Researcher: How does a nanobody grip a helical surface where greasy side chains lie among acidic ones, which are costly to bury without a polar partner? The target is the flagellar protein FliT from a Candidatus Manganitrophaceae bacterium.

Target: MSELTIYKTICCLSEDLLLFAKTGAWDEMITTEEKRRALIEQVKMLSENGRLTEKESGQKVDLIQRILSADTETKTWVEQRMILLQNGFKTERRLLKTYGSHALS

Starting nanobody: EVQLQESGGGLVQAGGSLRLSCAASGSISSMKIVGWYRQAPGKQREVVAVINGAGNTHYVDSVKGRFTISRDNAKNTVYLQMNSLKPEDTAVYYCNVRQTNPLRSDEWGKGTLVTVSS

Here is the predicted structure of the unmutated complex.
């Protein structure tokens, strides 16, 4: 899988995570984050080759910006859920361990 | 390429019910996520409900207990049953397909108008 294809996949999963956070699909978020984490590790290993054209590098930057934007909004939705759990809503406790700790990576 | 056609919108009084349909040209059982979204005048399009390939369903808080998403794989159709409608539910409703292949674009329908009168 090419570096650019991996970034496209990570972006798609990141947008799925946001959709799941908005709709309370917490079990799907956990599964999706596991897939995304594996791809992030894979792409870190590939980016050492540096074989992208100038056009492909621009596409990568655009994808990274979309990923970061989706992650920022997802964090907001997850933080709102953490407040609800502190007020007695307990069904999303596993996501608190994933997103409510000091590391969402 | 998947094409989507929404139907079932209309004018209904508060407390009433409508059932929306989204007919797909391709197999919806192979789609990663099928969703209903809505856009009220002057607002951004927002997700309402989703159903994944395994049949798991999820809803935004504002519609939980009132709306039900379902699918009929034989008819390649996804439904949104909307009960206890409120004026706040007035919007154009769209269906959307997020495909398993991440290199393919999302597909959107043309939308169907739901108007809930007080």
């Amino acid at each position: 899988m090419s570096e650019l294809t991996i970034y496209k996949t990570i972006c798609c999963l990141s947008e799925d995570l946001l959709l799941f956070a908005k709709t309370g699909a917490w079990d799907e978020m956990i599964t999706t984050e596991e897939k995304r984490r594996a791809l992030i590790e894979q792409v870190k290993m590939l980016s050492e080759n540096g074989r992208l054209t100038e056009k492909e590098s621009g596409q990568k930057v655009d994808l990274i910006q979309r990923i970061l934007s989706a992650d920022t909004e997802t964090k907001t939705w997850v933080e709102q859920r953490m407040i609800l759990l502190q007020n007695g809503f307990k069904t999303e406790r596993r996501l608190l361990k994933t997103y409510g700790s000091h590391a969402l990576s | 390429e998947v094409q989507l056609q929404e139907s079932g919108g209309g004018l209904v009084q508060a407390g009433g019910s409508l059932r929306l349909s989204c007919a797909a040209s391709g197999s919806i059982s192979s789609m990663k996520i099928v969703g209903w979204y809505r856009q009220a005048p002057g607002k951004q399009r927002e997700v309402v409900a989703v159903i994944n390939g395994a049949g798991n369903t999820h809803y935004v808080d504002s519609v939980k207990g009132r709306f039900t998403i379902s699918r009929d794989n034989a008819k390649n159709t996804v439904y949104l049953q909307m009960n206890s409608l409120k004026p706040e539910d007035t919007a154009v409703y769209y269906c959307n397909v997020r495909q398993t292949n991440p290199l393919r674009s999302d597909e959107w329908g043309k939308g169907t108008l739901v108007t809930v009168s007080s």

Modeller: The structures and binding effects here are all computed, and none is an experimental finding. Numbering is sequential along each chain, with no antibody scheme. At the start, the binder's Lys32 and Arg98 pair with FliT's Asp16, while its Ile33, Val47 and Val50 gather around FliT's Leu19. CDR2 reaches the target's Glu28.

Researcher: What does proline in place of the binder's Leu103 do? That CDR3 leucine rests against FliT's Lys8.

Modeller: The mutant ranks far worse, and no reliable binding arrangement emerges. Proline may both shorten the reach to lysine's hydrocarbon stem and constrain the loop.

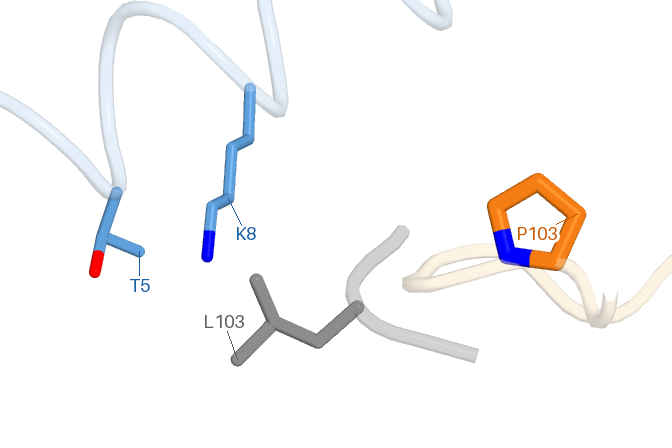
Proline in place of Leu103, overlaid on the parent's pose near Thr5 and Lys8, with the old side chain gray, the new one orange and target residues blue. Dashes in these pictures mark polar contacts in a single prediction; the discussion ignores those that don't recur across predictions.

Researcher: And the same proline with serine in place of Gly53, a CDR2 residue with no consistent target contact?

Modeller: Again it ranks far worse, with its placement uncertain. Proline alone does that much, so this says little about serine.

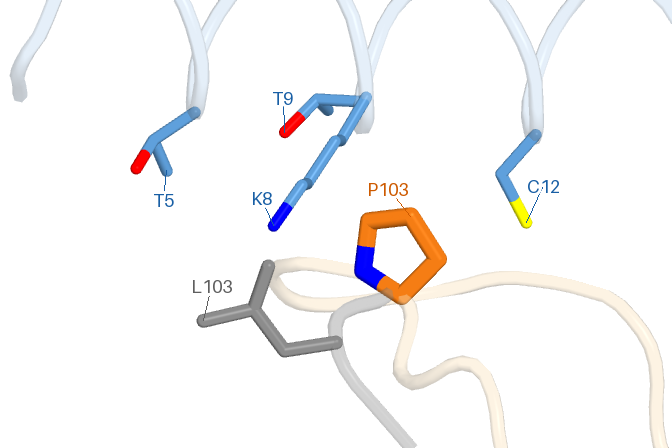
Proline in place of Leu103, with FliT's Thr5, Lys8, Thr9 and Cys12.

Researcher: What about arginine in place of Ile33 and aspartate in place of Val50? Both original residues touch FliT's Leu19, and Ile33 also meets Asp16 and Phe20.

Modeller: Predicted affinity is about unchanged, and the parent stays. Arg33 forms a salt bridge with Asp16, and both new residues touch Leu19. However, position 33 leaves Phe20, and the binder's Val47, Asn52 and His58 lose contacts with Thr23, Glu28 and Ala25, respectively. The gain and losses may cancel.

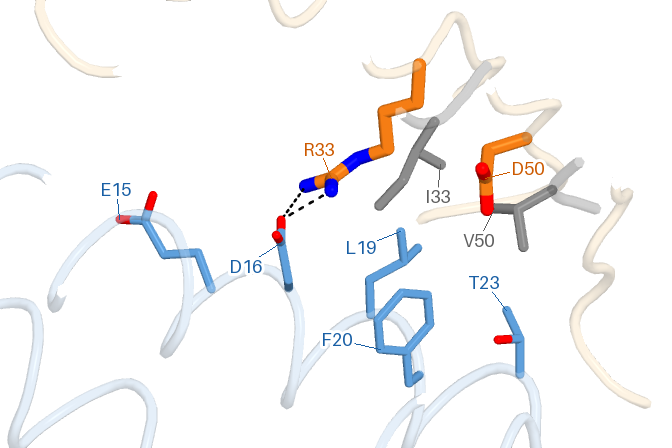
Arginine in place of Ile33 and aspartate in place of Val50, near FliT's Asp16, Leu19 and Phe20.

Researcher: The binder's His58 lies against FliT's Thr23, Ala25 and Glu28, hydrogen bonding to the last. How does tryptophan in place of His58 fare, alongside proline in place of Leu103?

Modeller: The pair is expected to reduce affinity sharply, and the binder finds no convincing position. With proline present, tryptophan's own effect is hidden.

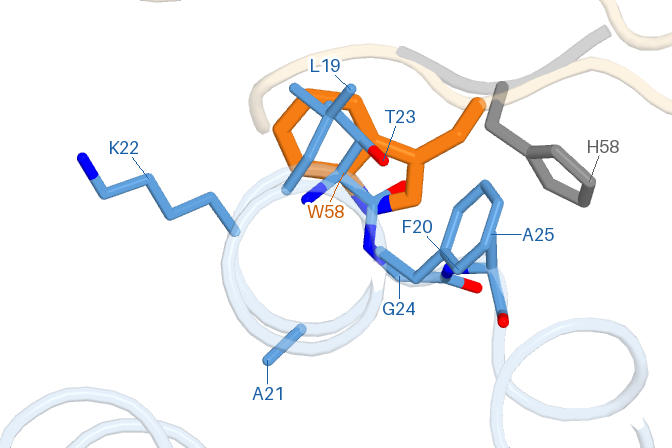
Tryptophan in place of His58, overlaid on the parent's pose near FliT's Thr23, Gly24 and Ala25.

Researcher: Suppose we take glutamate in place of His58 and valine in place of Pro102, which touches FliT's Thr9?

Modeller: That ranks far worse, with no dependable model of the complex. Glutamate could repel Glu28, though either mutation might be responsible.

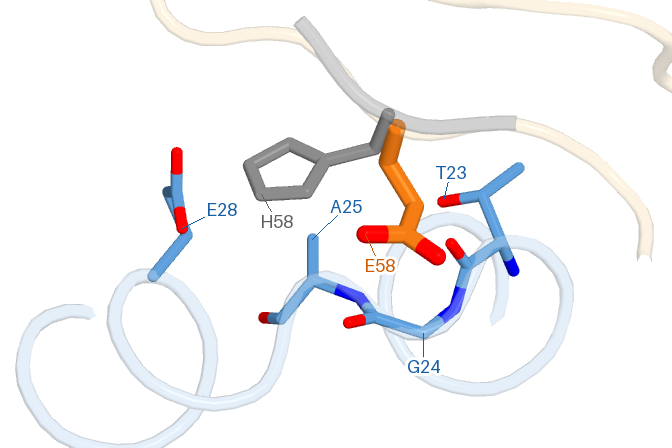
Glutamate in place of His58, overlaid on the parent's pose near FliT's Thr23, Ala25 and Glu28.

Researcher: What about tryptophan in place of His58 on its own?

Modeller: A large reduction in affinity is expected, and the docking is unresolved. The double ring may be too bulky to sit by Thr23 and Ala25 while bonding to Glu28.

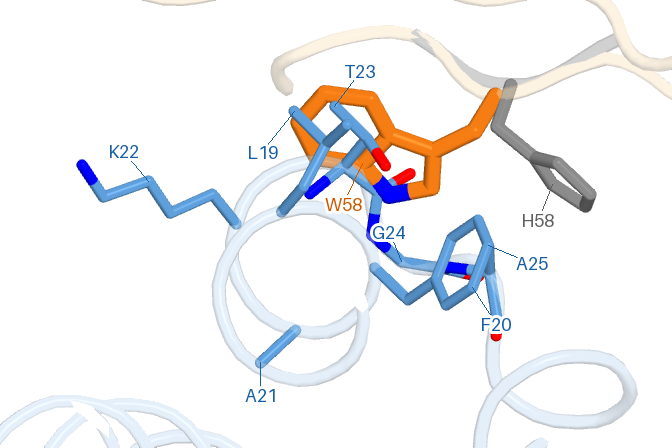
Tryptophan in place of His58, overlaid on the parent's pose beside FliT's Lys22, Thr23 and Ala25.

Researcher: And leucine in place of His58, which is closer in size?

Modeller: It also ranks far worse and has no settled orientation. Leucine cannot hydrogen bond through its side chain, so the two single mutants suggest that both shape and polarity matter here.

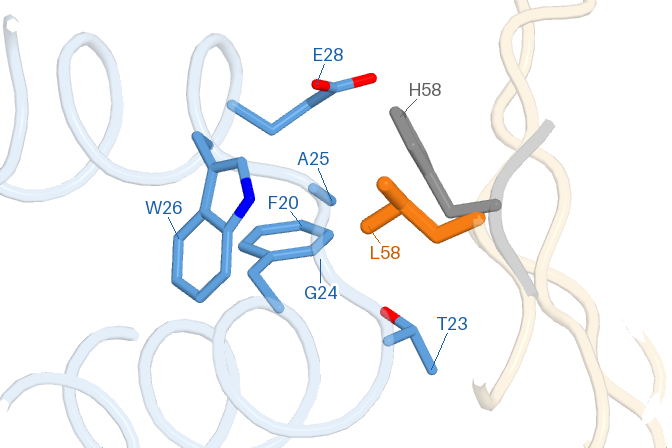
Leucine in place of His58, overlaid on the parent's pose near FliT's Thr23, Ala25 and Glu28.

Researcher: In CDR3, what about isoleucine in place of Pro102 and phenylalanine in place of Leu103, at the contacts with FliT's Thr9 and Lys8?

Modeller: Together they are expected to reduce affinity greatly. No trustworthy complex appears. The loop may need proline's rigidity or lack room for bigger residues, but the two effects cannot be separated.

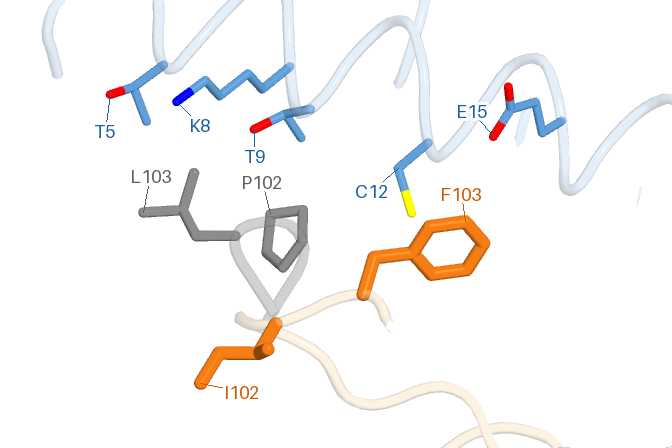
Isoleucine in place of Pro102 and phenylalanine in place of Leu103, overlaid on the parent's pose near FliT's Lys8 and Thr9.

Researcher: The binder's Asn56 only grazes FliT's Glu28. What does tyrosine in place of Asn56 give?

Modeller: A mutant that ranks far worse and cannot be placed with confidence. So faint an original contact does not explain this, although the ring might crowd the target.

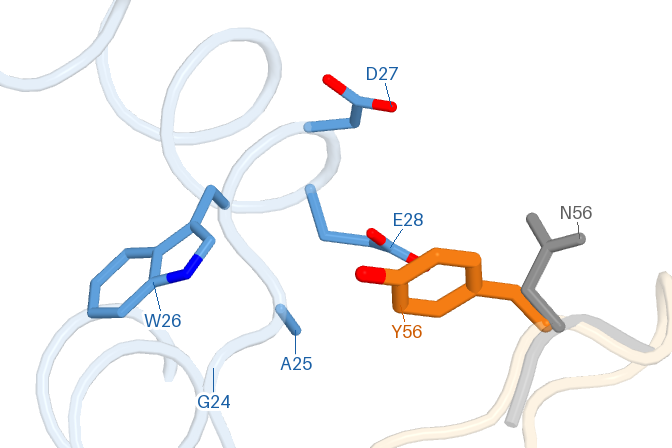
Tyrosine in place of Asn56, overlaid on the parent's pose near FliT's Ala25, Asp27 and Glu28.

Researcher: How about isoleucine in place of Tyr59 and asparagine in place of Arg98? Tyr59 brushes FliT's Thr23, while Arg98 forms salt bridges with Glu15 and Asp16 and hydrogen bonds to the Cys12 backbone.

Modeller: Expected affinity is greatly reduced, and the binding mode is unclear. Asparagine lacks arginine's charge and reach, a plausible cause, though isoleucine may contribute.

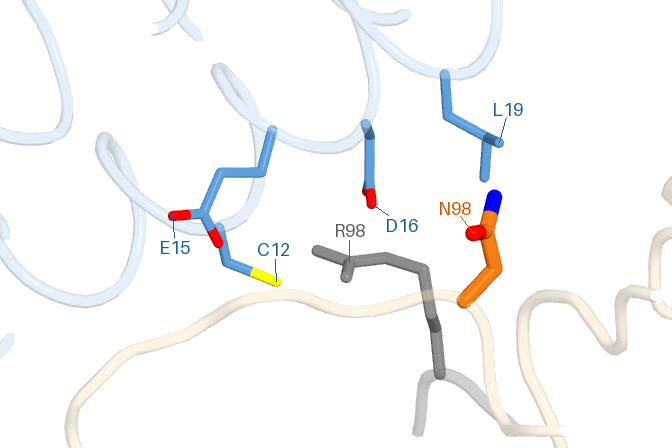
Asparagine in place of Arg98, overlaid on the parent's pose near FliT's Cys12, Glu15 and Asp16.

Researcher: And threonine in place of His58 with glutamate in place of Pro102, at the Glu28 and Thr9 contacts?

Modeller: This combination ranks far worse, without a credible bound arrangement. Threonine may fall short of Glu28, or glutamate may unsettle CDR3.

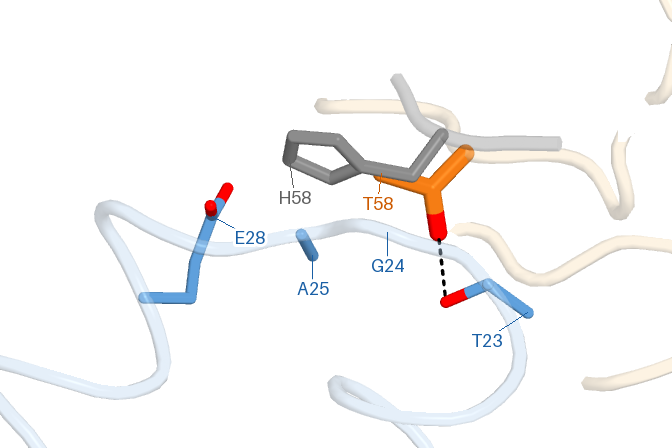
Threonine in place of His58, with FliT's Thr23, Ala25 and Glu28.

Researcher: The binder's Asn52 hydrogen bonds to FliT's Glu28. What happens with glutamine in place of Asn52?

Modeller: It is expected to enhance affinity, and this mutant becomes the parent. Gln52 keeps the hydrogen bond and now nestles against Phe20 and Glu28. Its extra methylene probably supplies that packing.

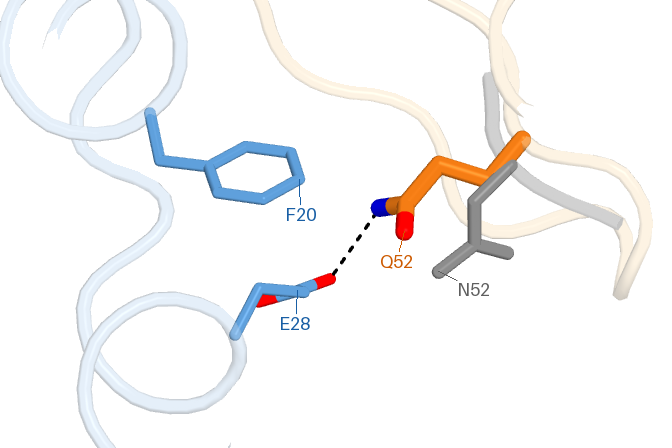
Glutamine in place of Asn52, with FliT's Phe20 and Glu28.

Researcher: On this parent, what about tyrosine in place of both His58 and Arg98? His58 still meets FliT's Thr23, Ala25 and Glu28, and Arg98 holds Asp16 and the Cys12 backbone.

Modeller: The mutant ranks far worse, and its position on FliT is undetermined. Extra bulk at 58, lost charge at 98, or both could account for it.

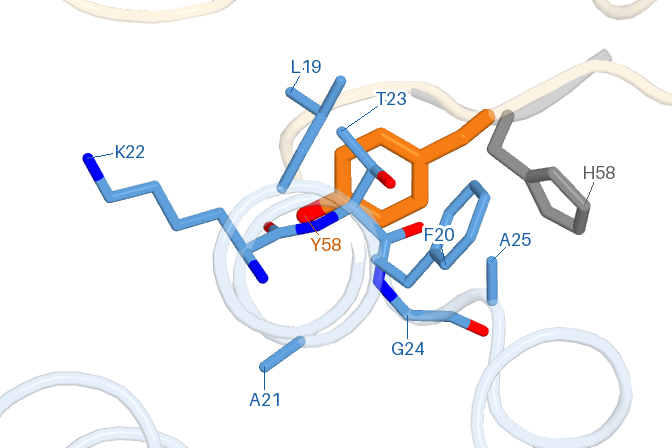
Tyrosine in place of His58, overlaid on the parent's pose near FliT's Thr23, Gly24 and Ala25.

Researcher: And histidine in place of Tyr59, at the glancing Thr23 contact, with glycine in place of Arg98?

Modeller: These are expected to reduce affinity substantially. His59 still skims Thr23, and Gly98 hardly reaches Asp16. The binder's Lys32 loses its Asp16 salt bridge, Pro102 leaves Thr9, and Ile33 trades Leu19 for Asp16. New contacts from its Tyr37 to Leu19 and Val60 to Thr23 apparently cannot compensate. Losing both salt bridges is the likeliest cause, though neither mutation is isolated.

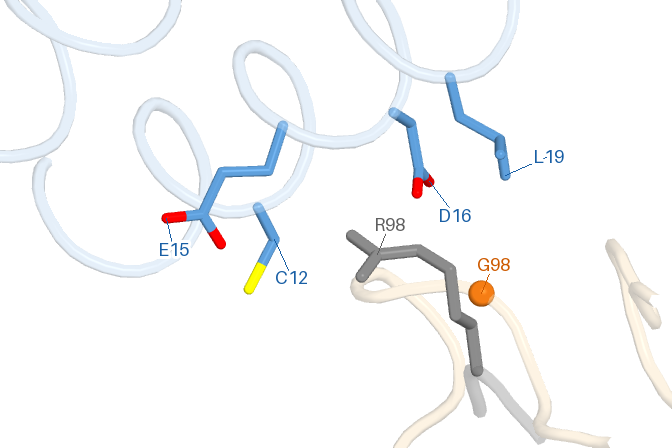
Glycine in place of Arg98, with FliT's Cys12, Glu15, Asp16 and Leu19.

Researcher: What of serine in place of the binder's Ala54, which has no lasting contact with FliT?

Modeller: It ranks about level with the parent and is not kept. Serine makes no lasting contact either, so its hydroxyl presumably adds little.

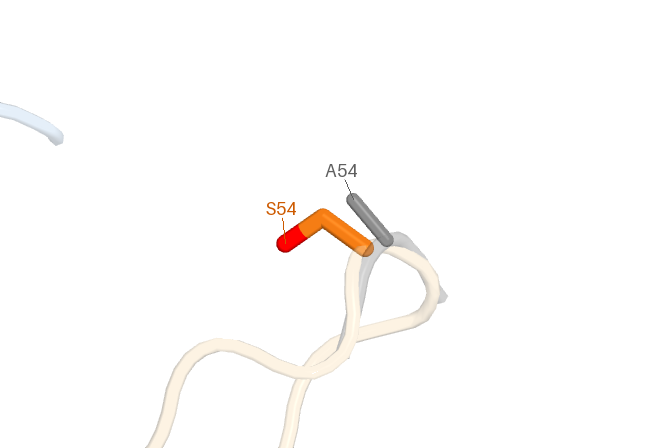
Serine in place of Ala54, with no target residue close enough to draw.

Researcher: How about threonine in place of Gln52 and serine in place of Gly53? Gln52 touches FliT's Phe20 and bonds to Glu28, while Gly53 has no regular partner.

Modeller: The pair ranks better, and both mutations are kept. Thr52 stays against Phe20 but gives up Glu28, Ser53 makes no consistent contact, and the binder's Ile33 regains Asp16. Threonine's methyl may suit the aromatic ring, or serine may steady the loop. Neither can take the credit alone.

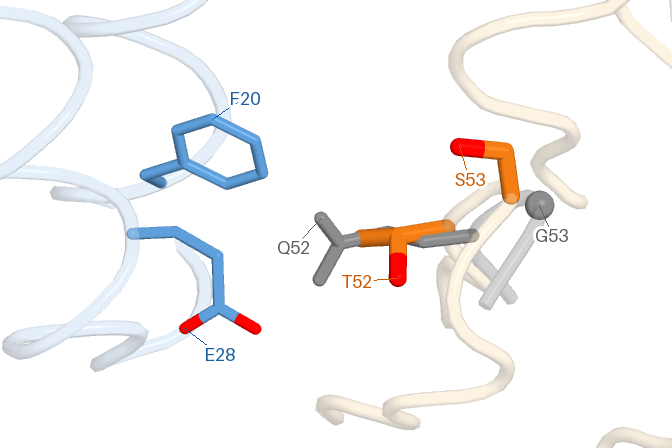
Threonine in place of Gln52 and serine in place of Gly53, with FliT's Phe20 and Glu28.

Researcher: Which design comes out best overall?

Modeller: That one, with threonine in place of the original Asn52 and serine in place of Gly53. It ranks far better than the start, though its predicted interface is only moderately certain.

Final nanobody: EVQLQESGGGLVQAGGSLRLSCAASGSISSMKIVGWYRQAPGKQREVVAVITSAGNTHYVDSVKGRFTISRDNAKNTVYLQMNSLKPEDTAVYYCNVRQTNPLRSDEWGKGTLVTVSS

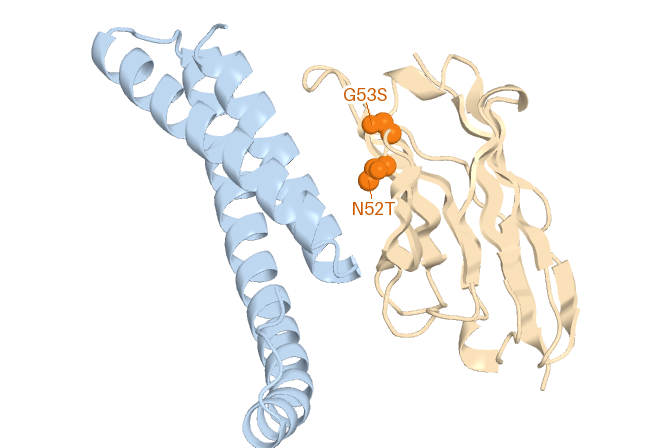
The final complex, with FliT pale blue, the nanobody pale orange and the side chains that differ from the start as orange spheres.

Researcher: So what does this target want from a binder?

Modeller: The predictions favor positive charge at its acidic patch, with the binder's Lys32 on Asp16 and Arg98 on Glu15, Asp16 and the Cys12 backbone. Nonpolar Ile33, Val47 and Val50 cover FliT's Leu19, although a charged pair at 33 and 50 is tolerated. Both improvements have position 52 touching Phe20, through glutamine or threonine.

FliT's Glu28 takes hydrogen bonds from the binder's His58 and, in the final model, Asn56. The binder's Pro102 and Leu103 lie along Lys8, Thr9 and Cys12. Its Asp61 pairs with FliT's Arg81, though its Lys64 brings a like charge close by.

The predictions argue against tryptophan or leucine at 58, tyrosine at 56 and proline at 103. They also favor keeping Arg98 and Pro102, with less certainty, since those change only alongside other mutations.